# Designing a nanobody against Microvirga phosphomevalonate kinase

Target, phosphomevalonate kinase from Microvirga: MTTFKIKSFADLEACFDEITEERLQDTARLLSSKGATDEEIRAEIAIQRQQFDRVKAEATGTARRGGESLQ

Starting nanobody, numbered sequentially along the chain: QVQLQESGGGLVQAGGSLRLSCAASGGFSDIKVMAWFRQAPGKAREFAAGISKLGKMTDYEDSVKGRFTISRDNAKNTMYLQMNSLKPEDTAVYYCAAVRRNNYLSVDSEEAYDYWGKGTQVTVSS

Computed backbone of the complex, before any changes:
């Protein structure tokens, strides 16, 4: 996603959070349309959120270790 | 087909506040990015503020940053612009803009947006 200016690590994190929540909402809608129970949906969302959290930590950790300054 | 309707414009004294609304119909859940543009008399239309689908990403034109707040209520299919500490130079027609798909254009570019409202007049008197 490249439509908004990213000038800081906080902006980068907000960008990841936007993508993550949109994907989780899409997953929930898909599972609901296939008849999943609320409990099943919550369980799958929790799993996917953990995956996204790991990707976010790696991406933001790499940016900080590389010494890059976001302007 | 997405249709956008602005409201909330009017006449206000310098230092005052207004809240603009943009109601969307015909596919609001598919709208990825929304923005406010404004056109002052005799000037080109320029970006004021933009907001992502879930509101976690926002951008503002420098002259309004800290005074204007863009927000979005997806349950009501409506975007807002809270305009505080208004100045005479904020006088313009304010346009709501939207795009339904991801693209790689800048949020402040008119070309990023496929749908436009008719605009609402904001007049700030000194």
């Amino acid at each position: 996603m490249t439509t908004f200016k990213i000038k800081s690590f906080a902006d980068l994190e907000a960008c990841f959070d936007e993508i993550t929540e949109e994907r989780l909402q899409d997953t929930a809608r898909l599972l609901s349309s296939k008849g999943a129970t609320d409990e099943e949906i919550r369980a799958e969302i929790a799993i996917q959120r953990q995956q996204f959290d790991r990707v976010k930590a790696e991406a933001t950790g790499t940016a900080r270790r590389g010494g890059e300054s976001l302007q | 087909q997405v249709q956008l309707q602005e409201s909330g414009g009017g006449l206000v004294q310098a230092g005052g506040s207004l809240r603009l609304s943009c109601a969307a119909s015909g596919g609001f859940s598919d709208i990825k990015v929304m923005a406010w543009f404004r056109q002052a008399p005799g000037k080109a239309r320029e970006f004021a503020a933009g907001i992502s689908k879930l509101g976690k990403m926002t951008d503002y034109e420098d002259s309004v940053k800290g005074r204007f707040t863009i927000s979005r209520d997806n349950a009501k299919n409506t975007m807002y612009l809270q305009m505080n500490s208004l100045k005479p130079e904020d006088t313009a027609v304010y346009y709501c803009a939207a795009v339904r798909r991801n693209n790689y254009l800048s949020v402040d570019s008119e070309e990023a947006y496929d749908y436009w409202g008719k605009g609402t007049q904001v007049t700030v008197s000194s």

All structures and changes in binding described here are computed, and none has been confirmed by measurement.

## Trial 1

Our calculations indicate that G50→I/L54→R/V107→N strongly disfavors complex formation. In the starting design, CDR2 residue L54 lies against the target's helical E18, E21 and E22, G50 grazes target F4, and V107 in CDR3 packs against target T3 and F4. The variant has no reliable pose. Arginine might seem suited to those glutamates, but its effect cannot be separated from the changes beside F4.

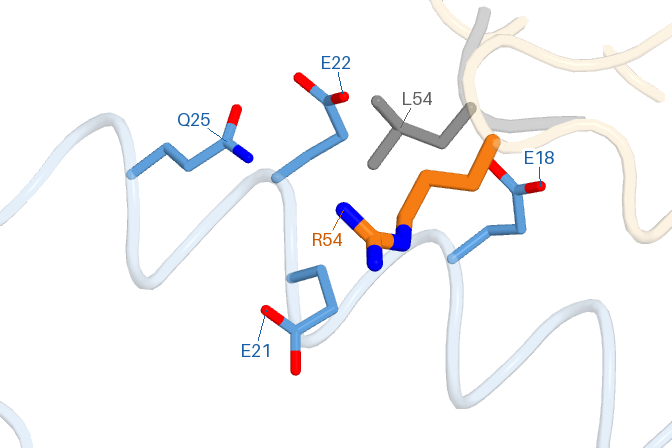
L54→R beside target E18, E21, E22 and Q25, with the old side chain gray, the new one orange and target residues blue. Each close-up shows one of several predicted models, with close polar atoms joined by dashes; the description keeps to bonds found in a majority of the models.

## Trial 2

For the S52→M/L54→F/D59→E variant, the predicted strength of binding grows. All three positions are in CDR2. M52 gives up serine's hydrogen bond to target E18 but reaches M1, and F54 extends along the helix to Q25. E59 keeps its hydrogen bond to the backbone of target K5 and adds a salt bridge to that lysine, plausibly through its extra length. Credit cannot be divided, and the trio becomes the current lead.

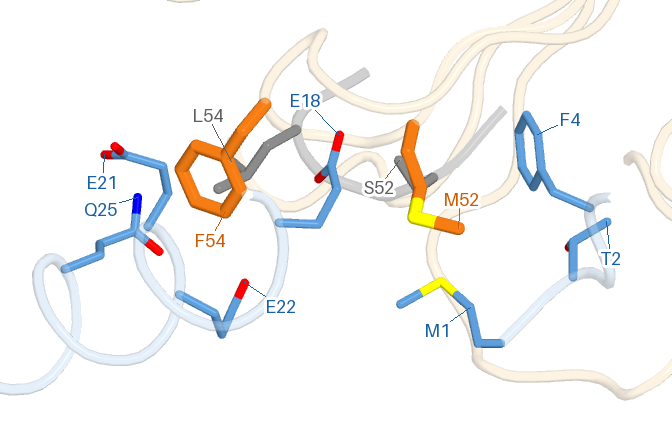
L54→F and S52→M near target M1, F4, E18, E21, E22 and Q25.

## Trial 3

After F54→H, the binder is expected to show a large loss in affinity relative to the current lead. F54 packs against target E21, E22 and Q25, and with the smaller, more polar ring no dependable pose emerges. The cost may be lost packing, though that applies only to this background, which carries M52.

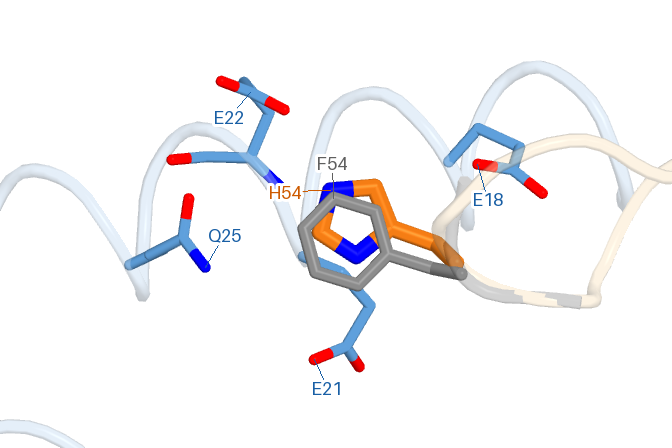
F54→H, laid onto the earlier pose, beside target E18, E21, E22 and Q25.

## Trial 4

What V33→Y/K53→Y/M57→K/N102→I produces in the model is much weaker binding. In the current lead, V33 in CDR1 and M57 in CDR2 both touch target F4, K53 pairs with target E22, and N102 in CDR3 hydrogen-bonds to the target's M1 backbone. The variant cannot be placed with confidence. Losing a salt bridge and putting a charge beside F4 are both plausible causes.

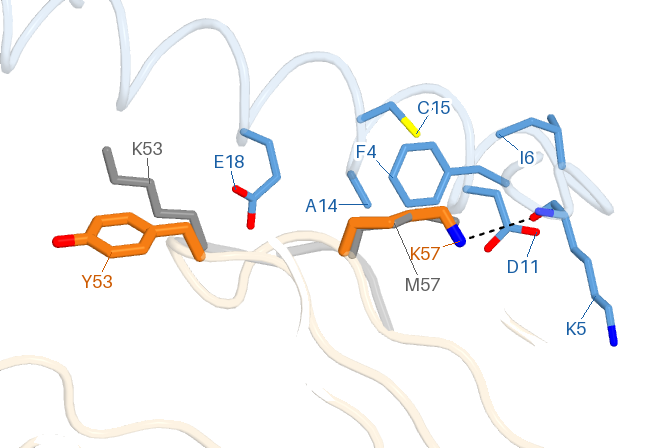
M57→K and K53→Y, shown with target F4, D11, A14, C15 and E18.

## Trial 5

It would seem from the prediction that M52→S leaves affinity higher. The restored serine loses contact with target M1 but regains its hydrogen bond to target E18. Around it, binder F54 now packs on E18, and K32 replaces K53 as the salt-bridge partner of target E22. A small hydroxyl probably seats the loop better, which suggests that trial 2 gained despite its methionine. The current lead is now the starting design plus L54→F/D59→E.

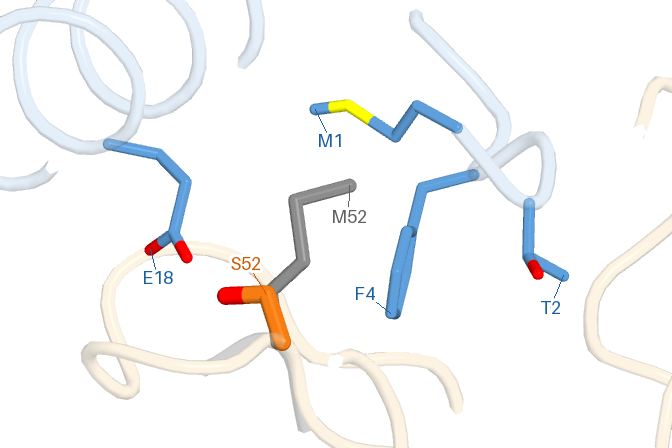
M52→S near target M1, T2, F4 and E18.

## Trial 6

Bearing V33→Y/F54→L/N102→K/Y104→F, the binder is predicted to hold the target far less strongly. L54 touches the same target residues as F54. Y33 trades target T2 for T3, and F104 packs on target M1, but K102 loses asparagine's hold on that residue. A salt bridge between binder D30 and target R29 also goes. The loosened grip on the target's N-terminus may contribute.

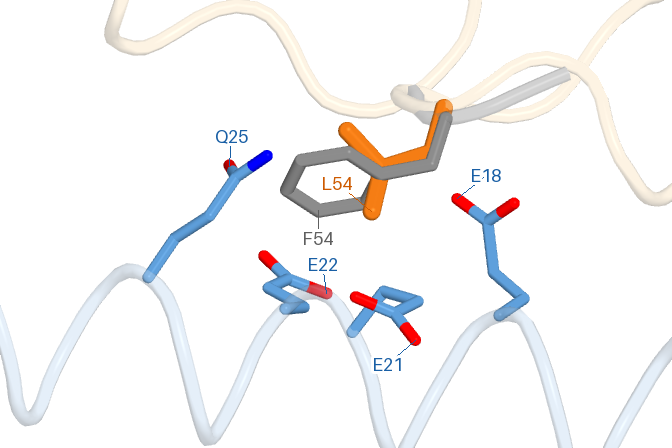
F54→L against target E18, E21, E22 and Q25.

## Trial 7

Our calculations indicate that I51→N/E59→L/N103→L/Y104→L greatly disfavors the complex. L59 still touches target F4 but loses both polar links to K5. L103 no longer hydrogen-bonds to target M1 and T2. Binder positions 51 and 104 have little contact before or after, so the lost polar anchors are the likelier explanation.

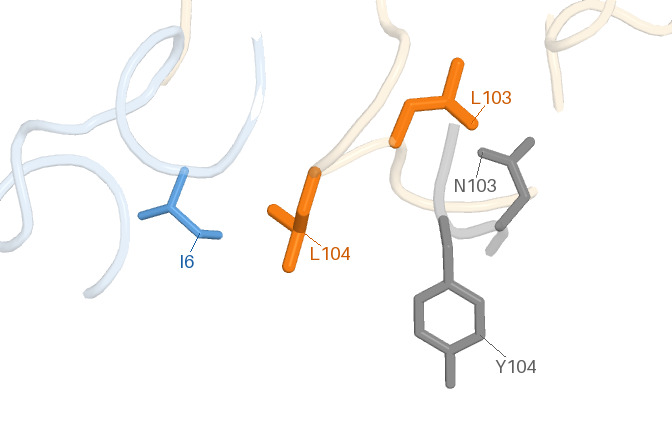
Y104→L and N103→L with target I6, the old binder laid onto the new pose.

## Trial 8

For the I51→V/F54→K/Y104→E/S106→R variant, computed binding strength shrinks sharply. V51 and E104 remain peripheral. K54 hydrogen-bonds to target Q25 but forms no salt bridge with the nearby glutamates and stops packing on E22. R106 bonds to the target's T3 backbone while bringing positive charge close to target K5, whose salt bridge with binder E59 disappears. Repulsion there may be part of the cost.

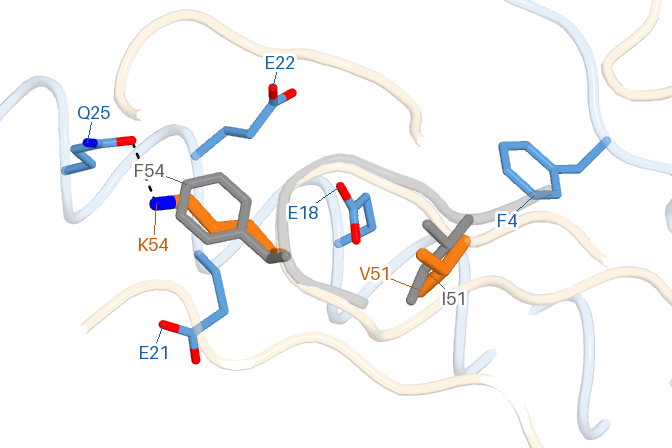
F54→K and I51→V with target F4, E18, E21, E22 and Q25.

## Trial 9

After K56→D/L105→Q/D108→A, the binder is predicted to lose much of its affinity. K56 in CDR2 lies on target A14, D17 and E18. In CDR3, L105 pairs with the target's T3 backbone and D108 only brushes target K5. No credible pose results, but an aspartate at 56 would face two carboxylates, making it a reasonable suspect.

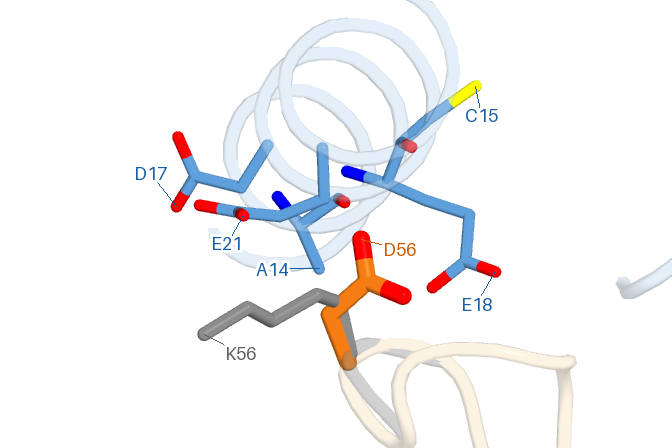
K56→D, laid onto the earlier pose, near target A14, D17, E18 and E21.

## Trial 10

What G50→Y/L105→P/D108→M produces is far weaker predicted binding, again without a trustworthy pose. Proline has no amide hydrogen and restricts the backbone, so it could disrupt the pairing of binder residue 105 with target T3. Tyrosine at 50 could equally crowd target F4.

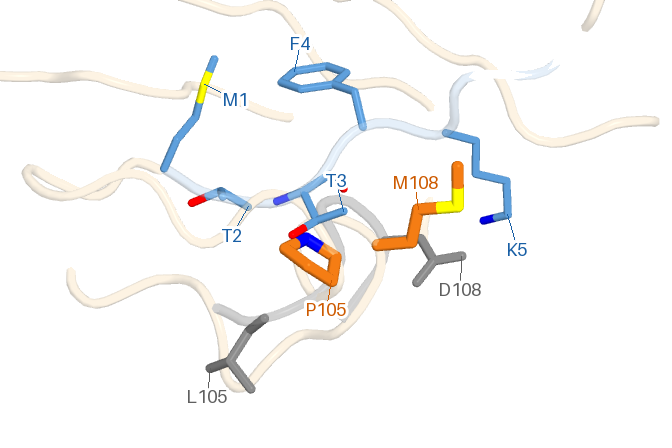
L105→P and D108→M, laid onto the earlier pose, along target M1 to K5.

## Trial 11

The model suggests that V107→F leaves affinity much lower. V107 packs on target T2 and F4 and makes a main-chain hydrogen bond with T3. F107 keeps no steady contact, and binder V33 also loses T2 and F4. This single mutation implies that there is too little room here for an aromatic ring.

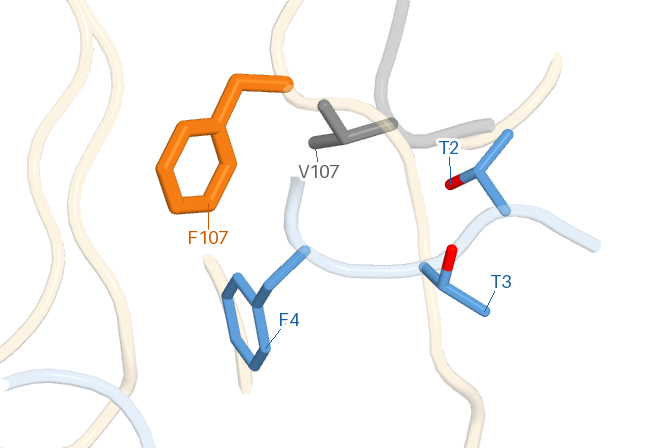
V107→F beside target T2, T3 and F4.

## Trial 12

Bearing I51→V/F54→M/G55→T/Y104→I, the binder is expected to bind far less strongly. Of the replaced residues, only F54 makes substantial contact, along the target helix from E18 to Q25. Threonine might also strain the CDR2 turn at G55, but the pose is too uncertain to tell.

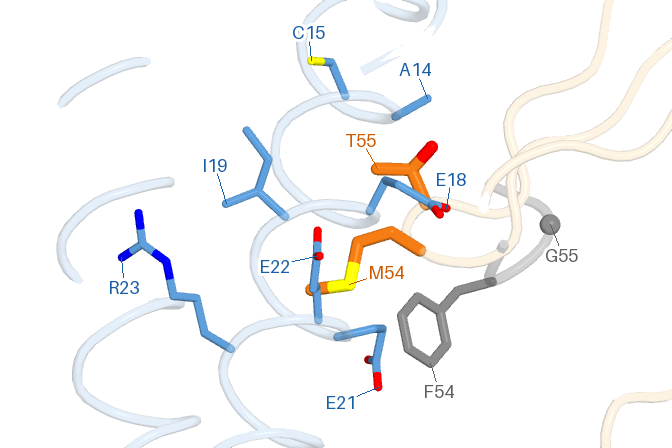
F54→M and G55→T, laid onto the earlier pose, near target A14, E18, E21 and E22.

## Trial 13

Our calculations indicate that G55→D/K56→L/T58→D/S106→N heavily disfavors association, with no convincing pose. G55, T58 and S106 only skim the target, whereas K56 rests against its D17 and E18. Removing that lysine and adding two aspartates makes CDR2 more negative, which probably suits the acidic helix poorly.

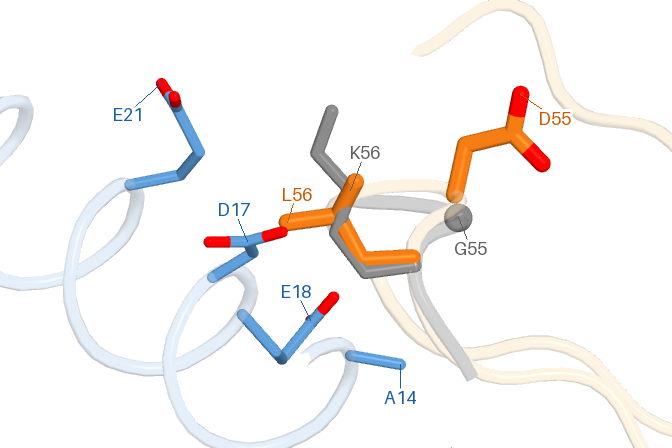
K56→L and G55→D, laid onto the earlier pose, near target A14, D17, E18 and E21.

## Trial 14

For the F54→H/Y104→D/L105→F/V107→A variant, modelled binding strength grows. H54 keeps the phenylalanine's packing and adds hydrogen bonds to target E22 and its backbone, while binder K53 takes over the E22 salt bridge from K32. F105 and A107 preserve the main-chain pairing with target T3, A107 still touches F4, and D104 stays peripheral.

The same histidine fared badly in trial 3, so context evidently matters. Either S52 or the CDR3 mutations could account for the difference. All four mutations pass into the current lead.

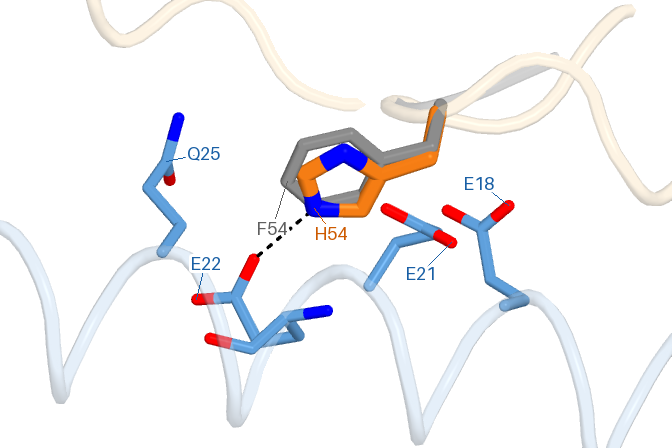
F54→H against target E18, E21, E22 and Q25.

## Trial 15

After S52→I, the binder shows a large predicted loss in affinity and has no well-defined pose. S52 sits between target F4 and E18, hydrogen-bonding to the glutamate. Isoleucine, like methionine, lacks the hydroxyl, and its branched bulk may be harder to accommodate than methionine's flexible chain.

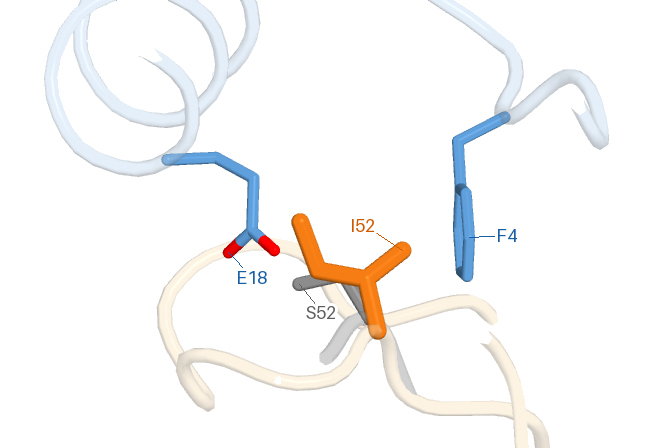
S52→I, laid onto the earlier pose, with target F4 and E18.

## Trial 16

What N103→S produces is essentially unaltered predicted binding. Serine keeps the main-chain bonds to target M1 and T2 and the additional hydrogen bond to T2, so either small polar residue seems to serve. The current lead retains N103.

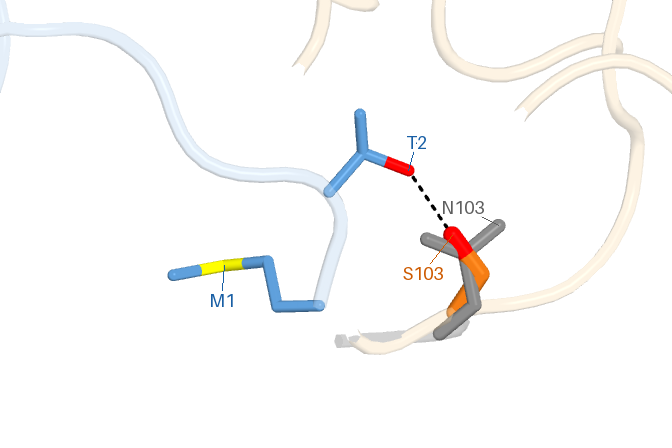
N103→S beside target M1 and T2.

## Trial 17

It would seem that D108→M leaves computed affinity lower. In the current lead, D108 forms a salt bridge with target K5. M108 makes no steady contact, and binder E59 loses its own links to K5. Contacts gained along the target helix apparently do not compensate. D108 stays.

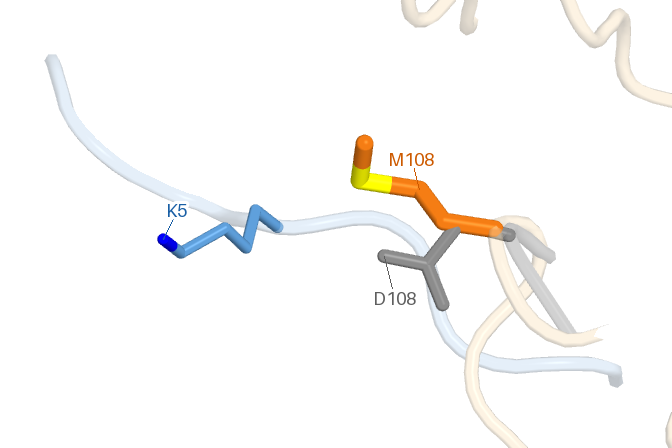
D108→M near target K5.

## What this target wants from a binder

The best design comes from trial 14 and is predicted to bind far better than the start, with a confidently modelled interface. It carries L54→H/D59→E/Y104→D/L105→F/V107→A.

Final sequence: QVQLQESGGGLVQAGGSLRLSCAASGGFSDIKVMAWFRQAPGKAREFAAGISKHGKMTEYEDSVKGRFTISRDNAKNTMYLQMNSLKPEDTAVYYCAAVRRNNDFSADSEEAYDYWGKGTQVTVSS

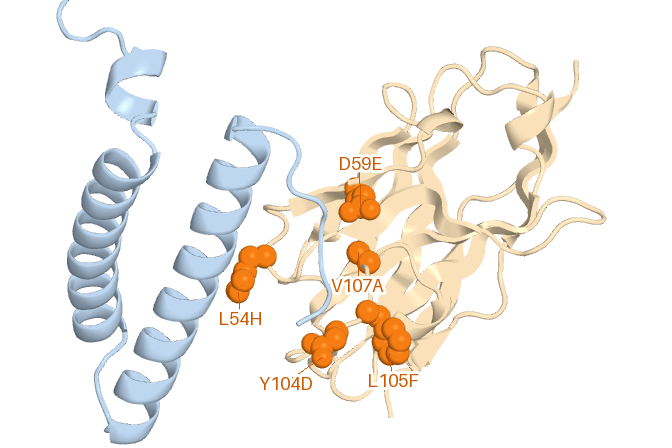
The final complex, target pale blue and binder pale orange, with side chains that differ from the start as orange spheres.

Against the target's acidic helix, the predictions favor a small hydroxyl at binder position 52 for E18, with K53 and K56 retained. Position 54 does well with a ring, and histidine can add hydrogen bonds to target E22 in a suitable background. Binder D30 contributes a salt bridge to target R29.

At the target's N-terminal loop, they favor main-chain pairing through binder residues 103, 105 and 107, with asparagine or serine at 103. Target F4 is best surrounded by modest nonpolar side chains: the binder's V33, M57, and alanine or valine at 107. Target K5 calls for acidic partners, here binder E59 and D108.

The clearest things to avoid are bulk at binder positions 52 and 107 and loss of the acid at 108. Added negative charge at 55 and 56, positive charge near target K5, proline at 105 and replacement of G50 also look unfavorable, though each was tried only alongside other mutations.